The target is the Activator of Hsp90 ATPase homologue 1/2-like C-terminal domain-containing protein from Comamonadaceae.

Target sequence: MTSNTPEFALSLERRLAVPRAAVWRCWTEPALLCQWFCPKPWGVSHADIELHAGGRFFTHMVGPNGEQMPNAGVFLQVEPGRKLVFTDAFVSAWVPSGKAFMVGEITLADAPGGGTHYLARALHWSEADMQQHEAMGFHEGWAAATRQLEELAATL

Starting binder, the first parent sequence: PFAFLYPALYVLSREKLKKALRFLRRRLREARRELERAGGDDPAIAADIEEFEELIRTVRRRLREADAEDQ

Structure prediction before any mutation:
């Protein structure tokens, strides 16, 4: 499929050897999301998830050197068990954050044999921000987080 | 707004950290020029500069850690 509009997107696509429902729980239950969302040694100390369009999507990211980075945003679209779209363009619906970096889009589908087709996309407002995200480790970081997600989902 | 970038810096190889550092230094120079053209007082550009500086400090620390692991 060819787009006529420039797209500043990075993506990760995987077949996960876990049920779609387990992946959905890991994304939507704060206690589970905290366990996988950041590649180690970073973590999430708490999260606030209000699962509807305009609902809060907040994570408090913590680093190995005492870094504390609150990350506020909102969901734009929620299709139960199937799709999450979220952004840091709003701190709450519909209060602009002052600086948007990306829209995240997570799509889940059943795979043959009981697994999950997992598509994660980061959409950016500019080529420069997309290139910055890639240079700073989009592929490596999102792959590491996805491995952590799959491992956690397998325990459910 | 750049919080999503920090965790991935901890899984990058030394070579990719060096590439990230070169990229960030270029972005910082560009932002400083943009601030100059705006008359030196644009809070959004100033905030970007502060964020690039913090990212650069983090990448440099990661490179030092990678170098120490080679000792």
């Amino acid at each position: 499929m060819t787009s006529n509009t420039p797209e500043f997107a990075l993506s990760l696509e995987r077949r996960l050897a876990v049920p779609r429902a387990a992946v959905w729980r890991c994304w939507t239950e704060p206690a589970l999301l905290c366990q996988w969302f950041c590649p180690k040694p970073w973590g999430v100390s708490h999260a606030d998830i209000e699962l509807h369009a305009g609902g809060r999507f907040f994570t408090h990211m913590v680093g190995p050197n005492g870094e504390q980075m609150p990350n506020a945003g909102v969901f734009l679209q929620v299709e139960p068990g199937r799709k999450l779209v979220f952004t840091d363009a709003f701190v709450s619906a519909w209060v602009p954050s002052g600086k948007a970096f990306m829209v995240g889009e997570i799509t889940l589908a059943d795979a043959p044999g009981g697994g999950t087709h997992y598509l994660a996309r980061a959409l950016h407002w500019s080529e420069a921000d997309m290139q910055q995200h890639e240079a700073m480790g989009f592929h490596e970081g999102w792959a590491a987080a996805t491995r952590q997600l799959e491992e956690l989902a397998a325990t459910l | 707004p750049f919080a999503f970038l920090y965790p991935a810096l901890y899984v990058l190889s030394r070579e990719k950290l060096k590439k990230a550092l070169r990229f960030l230094r270029r972005r910082l120079r560009e932002a400083r020029r943009e601030l100059e053209r705006a008359g030196g007082d644009d809070p959004a550009i100033a905030a970007d500069i502060e964020e690039f500086e913090e990212l650069i400090r983090t990448v440099r620390r990661r490179l030092r850690e990678a170098d120490a692991e080679d000792q």

Structures and rankings alike are computed: a model's predictions, not laboratory measurements, decide every outcome below.

## Step 1: A8V, A20Q, D48L

The replacements A8V, A20Q and D48L together rank far lower than the parent sequence, which stays in place. On binder helix 1, A8 packs on target G137; V8 keeps that contact and adds G141. On helix 2, A20 packs on M136, and Q20 still does, with its side chain also hydrogen-bonding to the M136 backbone. On helix 3, D48 forms a salt bridge with K99 that L48 cannot make. Losing this charge pairing may contribute, but F2 and L5 also lose F101, and the three replacements are not separated.

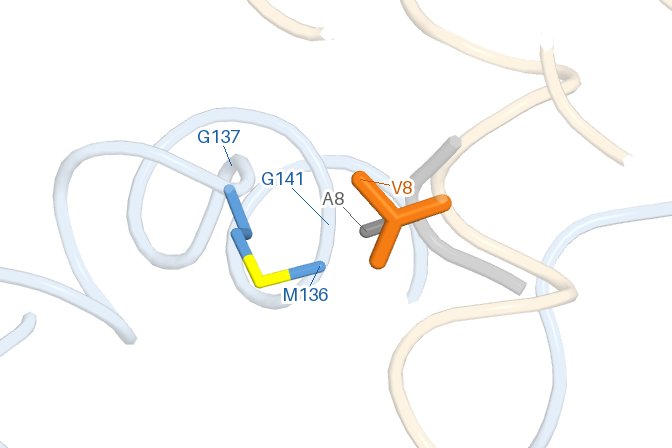
A8V beside target residues M136, G137 and G141, with the old side chain in gray, the new one in orange and the target's residues in blue. Each close-up shows one of several predicted models, with close polar atoms joined by dashes; the discussion ignores those that don't recur across predictions.

## Step 2: A20R, L24M, F52D

A20R and L24M on helix 2, with F52D on helix 3, are predicted to impair binding severely, so the parent sequence is unchanged. A20 and L24 both pack on target M136. R20 instead packs on A135, hydrogen-bonds to its backbone and forms a salt bridge with E140, while M24 only grazes Q132. Residue 52 is marginal before and after. A likely factor is the lost apolar cover over M136, which the new salt bridge does not make up for. P1 and F2 also lose their contacts with K99 and F101.

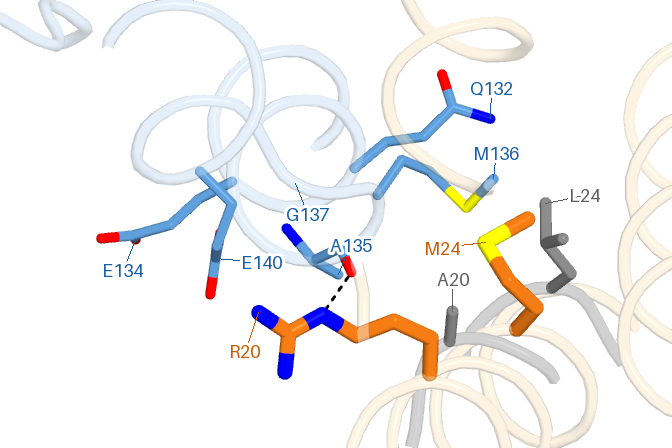
A20R and L24M near target residues Q132, E134, A135, M136, G137 and E140.

## Step 3: P7L, L12E, F23S

With P7L, L12E and F23S, the design ranks lower, and the parent sequence is kept. P7, on helix 1, packs on target C38, P39 and W42; L7 exchanges W42 for M61. L12, in the loop after helix 1, packs on M136, G137 and E140. E12 loses M136 and places its negative charge near that of E140, a plausible source of repulsion. On helix 2, F23 packs on Q131, Q132 and A135, whereas S23 keeps only a hydrogen bond to Q132. Which replacement costs most is unresolved.

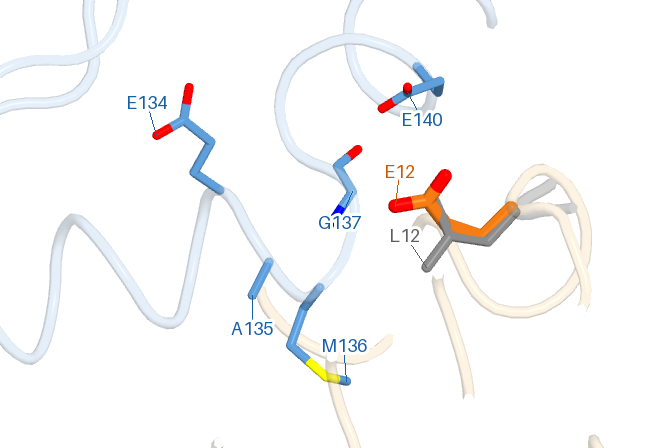
L12E near target residues E134, A135, M136, G137 and E140.

## Step 4: A3G, K16P, A20V, R61L

A3G, K16P, A20V and R61L are predicted to impair binding, and the parent sequence carries on. On helix 1, A3 packs on target M69 and N71, while G3 has only a backbone hydrogen bond to H133. K16 on helix 2 and R61 on helix 3 form salt bridges with E140 and E67; P16 and L61 lose them. V20 still packs on M136. The loss of two charge pairs offers one possible reason, although F2 also shifts from F101 to F57, F86 and T87, so the end of the binder has moved.

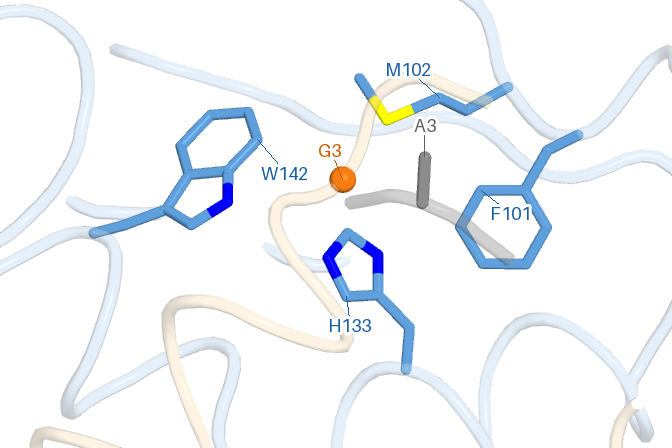
A3G near target residues F101, M102, H133 and W142, with the old binder laid onto the new pose.

## Step 5: P1S, F2R, F4I

P1S, F2R and F4I, all at the start of the binder, are predicted to improve binding, and this design becomes the parent sequence. P1 packs on target K99; S1 does too, and its backbone hydrogen-bonds to D88 and to the K99 backbone. F2 packs on F101. R2 keeps that contact while adding a salt bridge with D129 and a hydrogen bond to Q132. F4 packs on F37, M61, N71 and M102, but I4 packs on F101 alone. The added polar and charged contacts probably outweigh the packing lost at position 4, though the replacements are untested singly.

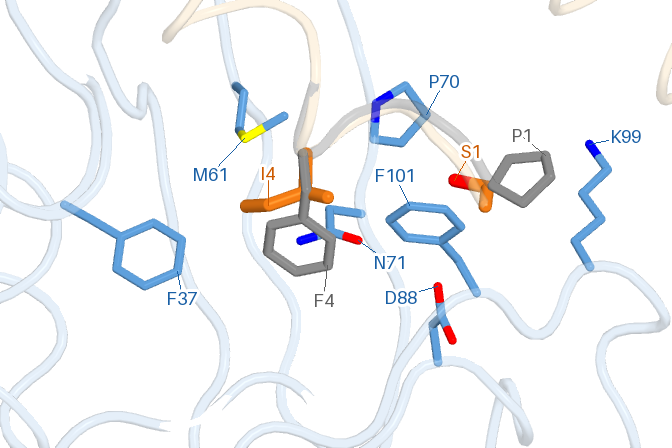
P1S and F4I near target residues F37, M61, P70, N71, D88, K99 and F101.

## Step 6: R2Q, A3M, K16R

R2Q, A3M and K16R leave the predicted ranking about level, so the parent sequence is not replaced. Q2 still packs on target F101 and hydrogen-bonds to Q132, but loses the salt bridge with D129. A3 makes only marginal contact in this parent, while M3 packs on M69 and P70. R16 preserves the K16 salt bridge with E140 and hydrogen-bonds to the backbones of E134 and A135. The new contacts may offset the lost charge pair, along with weaker packing elsewhere.

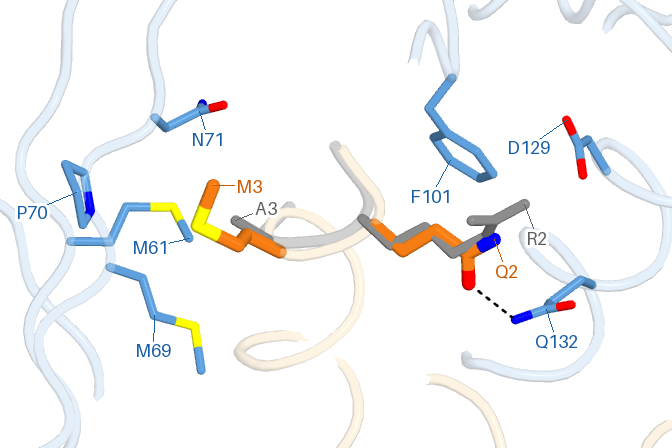
R2Q and A3M near target residues M61, M69, P70, N71, F101, D129 and Q132.

## Step 7: Y6P, L9M, E51A

Y6P and L9M on helix 1, with E51A on helix 3, rank far below the parent sequence, which remains. The direct contacts hardly change: P6 packs on target W42 and M69 as Y6 does, M9 stays on M136, and E51 only brushes K99 before it is replaced. Proline cannot supply the usual backbone hydrogen bond within a helix, so strain in helix 1 is a reasonable suspicion. The contacts themselves do not settle it.

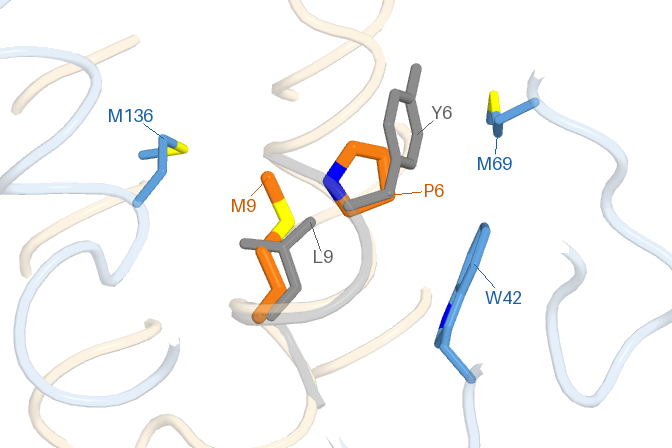
Y6P and L9M near target residues W42, M69 and M136.

## Step 8: S1G, F23L, R61Q

S1G, F23L and R61Q produce no clear predicted change, and the parent sequence stays. G1 keeps the backbone hydrogen bonds to target D88 and K99, losing only the packing on K99. L23 still packs on Q132 but gives up Q131 and A135. Q61 drops the salt bridge with E67. The retained backbone bonds may explain why position 1 tolerates glycine, and the E67 salt bridge looks dispensable in this combination.

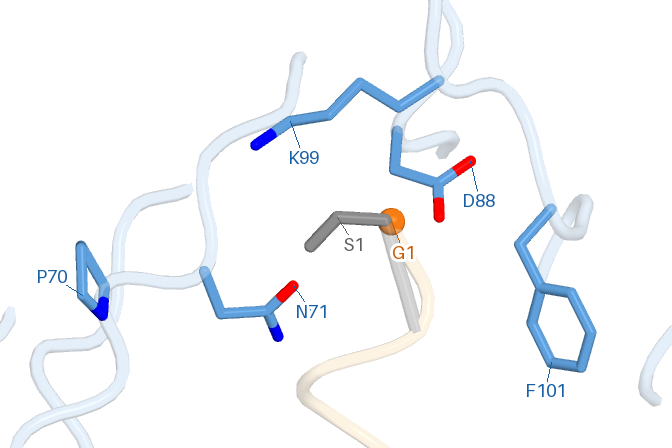
S1G near target residues P70, N71, D88, K99 and F101.

## Step 9: Y6F, L12V, K16I, F23M

Y6F, L12V, K16I and F23M rank about even with the parent sequence, which is retained. F6 packs on target W42 and M69 just as Y6 does, so the tyrosine hydroxyl seems unnecessary here. V12 keeps E140 but loses M136 and G137. I16 packs on E140 without the salt bridge K16 makes, and M23 still covers Q131 and A135. Much of the apolar contact survives, which may be why the ranking holds.

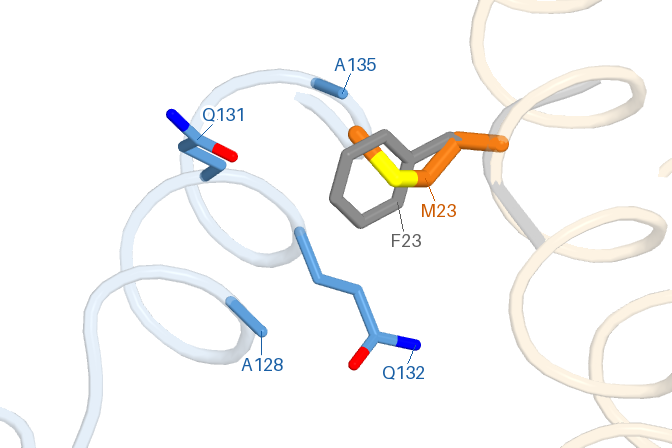
F23M near target residues A128, Q131, Q132 and A135.

## Step 10: L5H, Y6R, A8I, E51A

L5H, Y6R and A8I on helix 1, together with E51A on helix 3, are predicted to impair binding greatly; the parent sequence is unchanged. Yet contacts are gained. H5 keeps L5's packing on target F101, Q132, H133 and M136 and adds a hydrogen bond to Q132. R6 adds a salt bridge with E67, and I8 reaches M136 and G141 as well as G137. One inference is that polar H5 suits its largely apolar surroundings less well than leucine, but the combination hides each share.

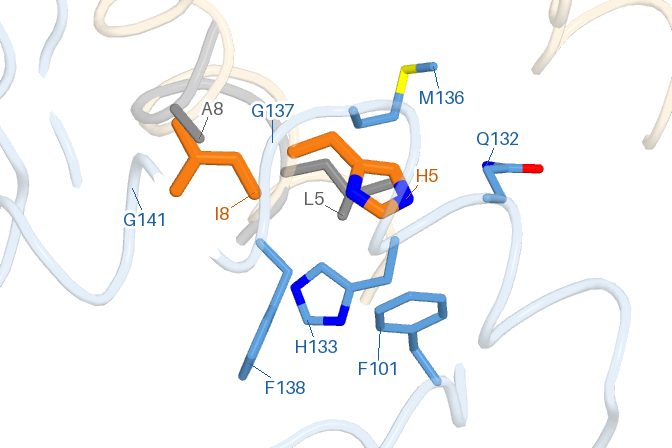
L5H and A8I near target residues F101, Q132, H133, M136, G137, F138 and G141.

## Step 11: S1I, L9G, Y10T, E54Y

S1I, L9G, Y10T and E54Y give a far lower ranking, and the parent sequence is kept. I1 loses the backbone hydrogen bonds to target D88 and K99. G9 barely meets M136, where L9 packs. T10 stays on P41 and W42 and hydrogen-bonds to the K40 backbone, but gives up P64, N65 and E67. Y54, on helix 3, newly packs on M69. Glycine has no side chain to cover M136, a probable contributor beside the losses at position 1 and R27's broken salt bridge with D129.

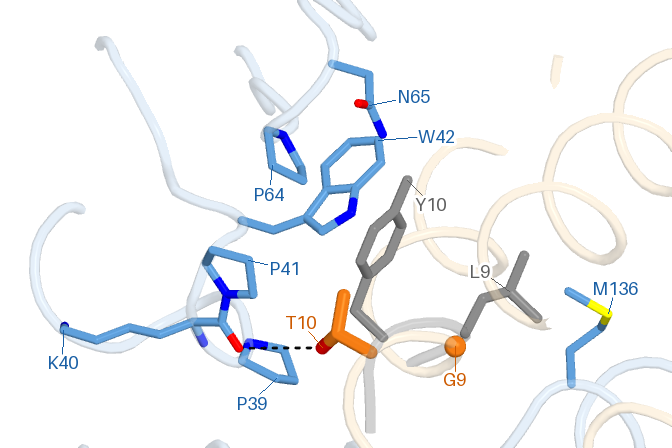
L9G and Y10T near target residues P39, K40, P41, W42, P64, N65 and M136.

## Step 12: I4F, F23W, R61H

I4F, F23W and R61H rank about the same as the parent sequence, which stays. I4 packs on target F101; F4 turns to F37, N71, D88 and M102. W23 matches F23's contacts with Q131, Q132 and A135, and H61 replaces the salt bridge with E67 by a hydrogen bond to N65. Position 4 seems able to use either side chain because each finds apolar partners, though S1, L12 and R27 lose some contacts.

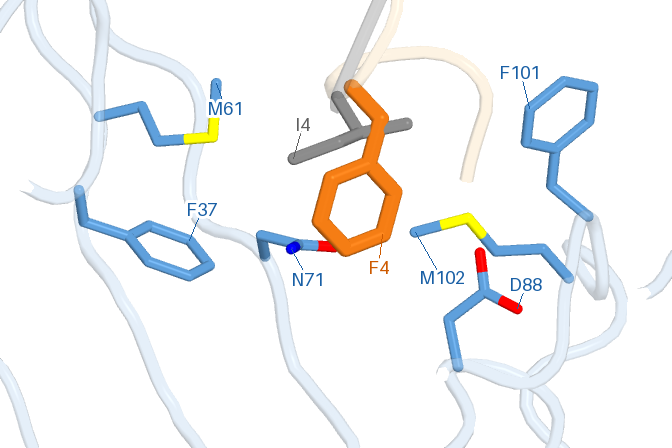
I4F near target residues F37, M61, N71, D88, F101 and M102.

## Step 13: Y6K, Y10V, F23V, D42H

Y6K, Y10V, F23V and D42H are predicted to improve binding, and the design carrying them becomes the parent sequence. K6 still packs on target W42 and M69. V10 keeps P41 and W42 but drops P64 and the hydrogen bonds to N65 and E67. V23 holds Q132 and A135 without Q131, and residue 42 touches nothing steadily in either form. I4 also gains N71. Fewer contacts overall do not explain the gain; at most, small apolar V10 suits P41 and W42.

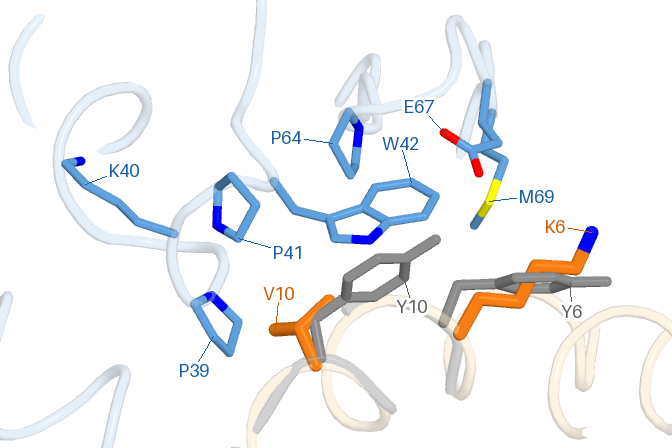
Y6K and Y10V near target residues P39, K40, P41, W42, P64, E67 and M69.

## Step 14: I4L, P7D, V23I

I4L, P7D and V23I rank lower, leaving the parent sequence in place. I4 now packs on target N71, F101 and M102, whereas L4 has only marginal contacts. P7 packs on W42; D7 touches P39, W42 and M61. I23 keeps Q132 but loses A135. The loss of firm apolar packing at position 4 is a likely contributor, even though leucine is as large as isoleucine.

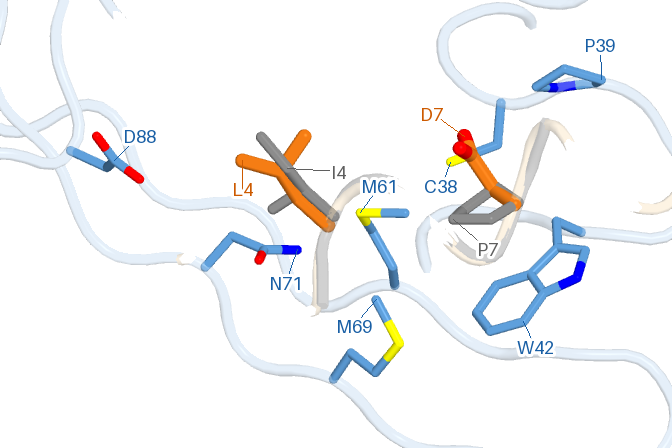
I4L and P7D near target residues C38, P39, W42, M61, M69, N71 and D88.

## Step 15: R2Q, L5R, R27Y

R2Q, L5R and R27Y are predicted to impair binding strongly, and the parent sequence stands. Both R2 and R27 form salt bridges with target D129; Q2 and Y27 form none. R5 keeps L5's packing on F101, Q132, H133 and M136 and adds a hydrogen bond to Q132. Leaving D129 without either positive partner may weaken the interface, despite new salt bridges from D48 and E51 to K99.

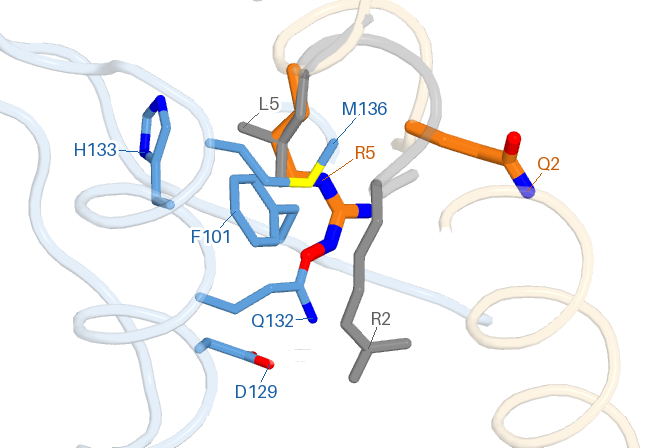
R2Q and L5R near target residues F101, D129, Q132, H133 and M136.

## Step 16: S1D, P7F, V11A

S1D, P7F and V11A rank lower than the parent sequence, which is kept. D1 retains S1's contacts with target D88 and K99 and adds a salt bridge with K99. F7 gains P39 and M61 beside W42, and A11 stays on E140. Meanwhile I4 loses F101 and M102, and V10 loses W42. That lost apolar packing may outweigh the added charge pair.

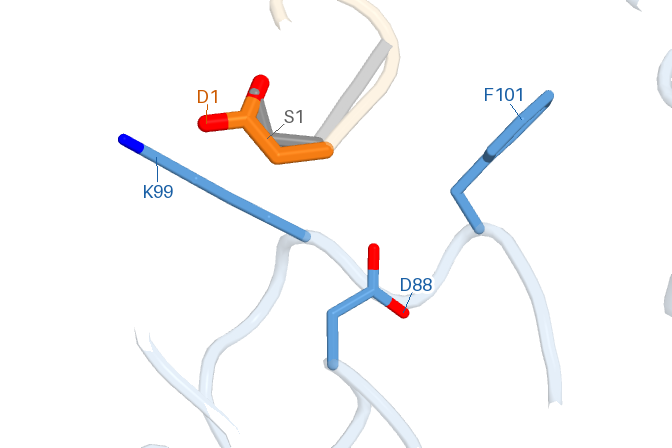
S1D near target residues D88, K99 and F101.

## Step 17: V10Y, L12N, K16Y

V10Y, L12N and K16Y rank far lower, so the parent sequence remains. V10 packs on target P41 and W42, L12 on M136, G137 and E140, and K16 forms a salt bridge with E140. The predicted placement of the new design is too uncertain to say what Y10, N12 and Y16 touch. No contact-based reason is therefore available.

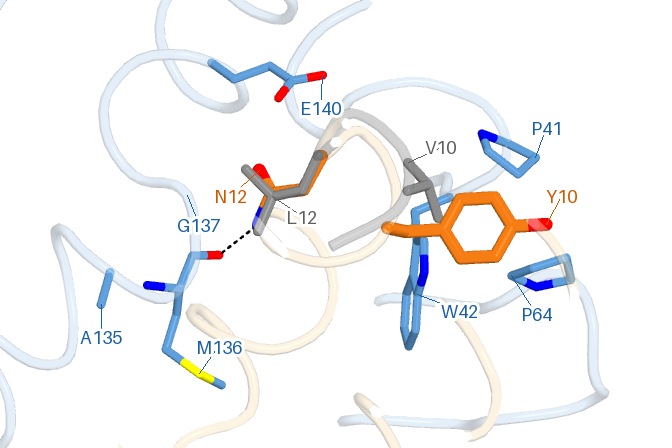
V10Y and L12N near target residues P41, W42, P64, A135, M136, G137 and E140.

## The final design

The best-ranked design is the one from step 13, carrying P1S, F2R, F4I, Y6K, Y10V, F23V and D42H relative to the start. It is predicted to bind better than the starting design, with a confidently modelled interface.

Final binder sequence: SRAILKPALVVLSREKLKKALRVLRRRLREARRELERAGGDHPAIAADIEEFEELIRTVRRRLREADAEDQ

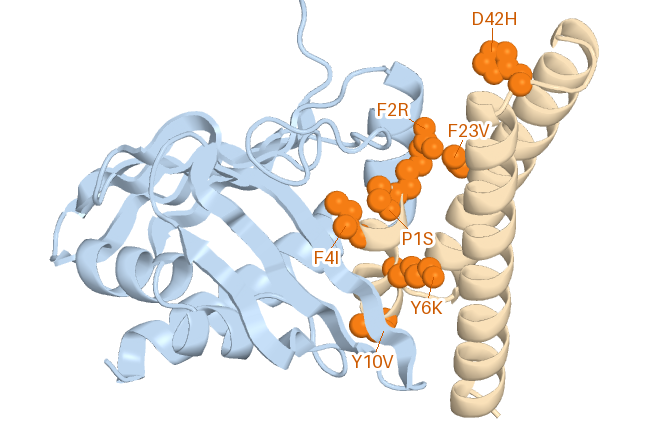
The whole final complex, with the target in pale blue, the binder in pale orange and the side chains that differ from the start as orange spheres.

## What this target wants from a binder

The predictions favor an apolar helix 1 with charges at selected edges. L5 and L9 cover target M136, and L5 also meets F101; polar replacements at 5 and glycine at 9 appear only in much lower-ranked designs. At position 4, isoleucine or phenylalanine is favored over leucine. Keep P7 near W42, since designs with leucine, aspartate or phenylalanine there all rank lower. A8, beside G137, is best left small: both designs with larger side chains fall far behind.

At position 1, serine or glycine preserves backbone bonding to D88 and K99. R2 and R27 can both pair with D129; R2 alone looks replaceable, but losing both coincides with a large drop. Position 6 accepts tyrosine, phenylalanine or lysine, while valine at 10 appears in the best design.

On helix 2, A20 and L24 should stay apolar against M136, and position 23 tolerates several apolar side chains, though not evidently serine. L12 favors an apolar residue, and acid near E140 is best avoided. K16 suits E140, but its salt bridge is not essential, nor is R61's with E67. Because replacements were always tested in groups, these remain preferences, not proven single effects. Added contacts alone do not predict a better rank.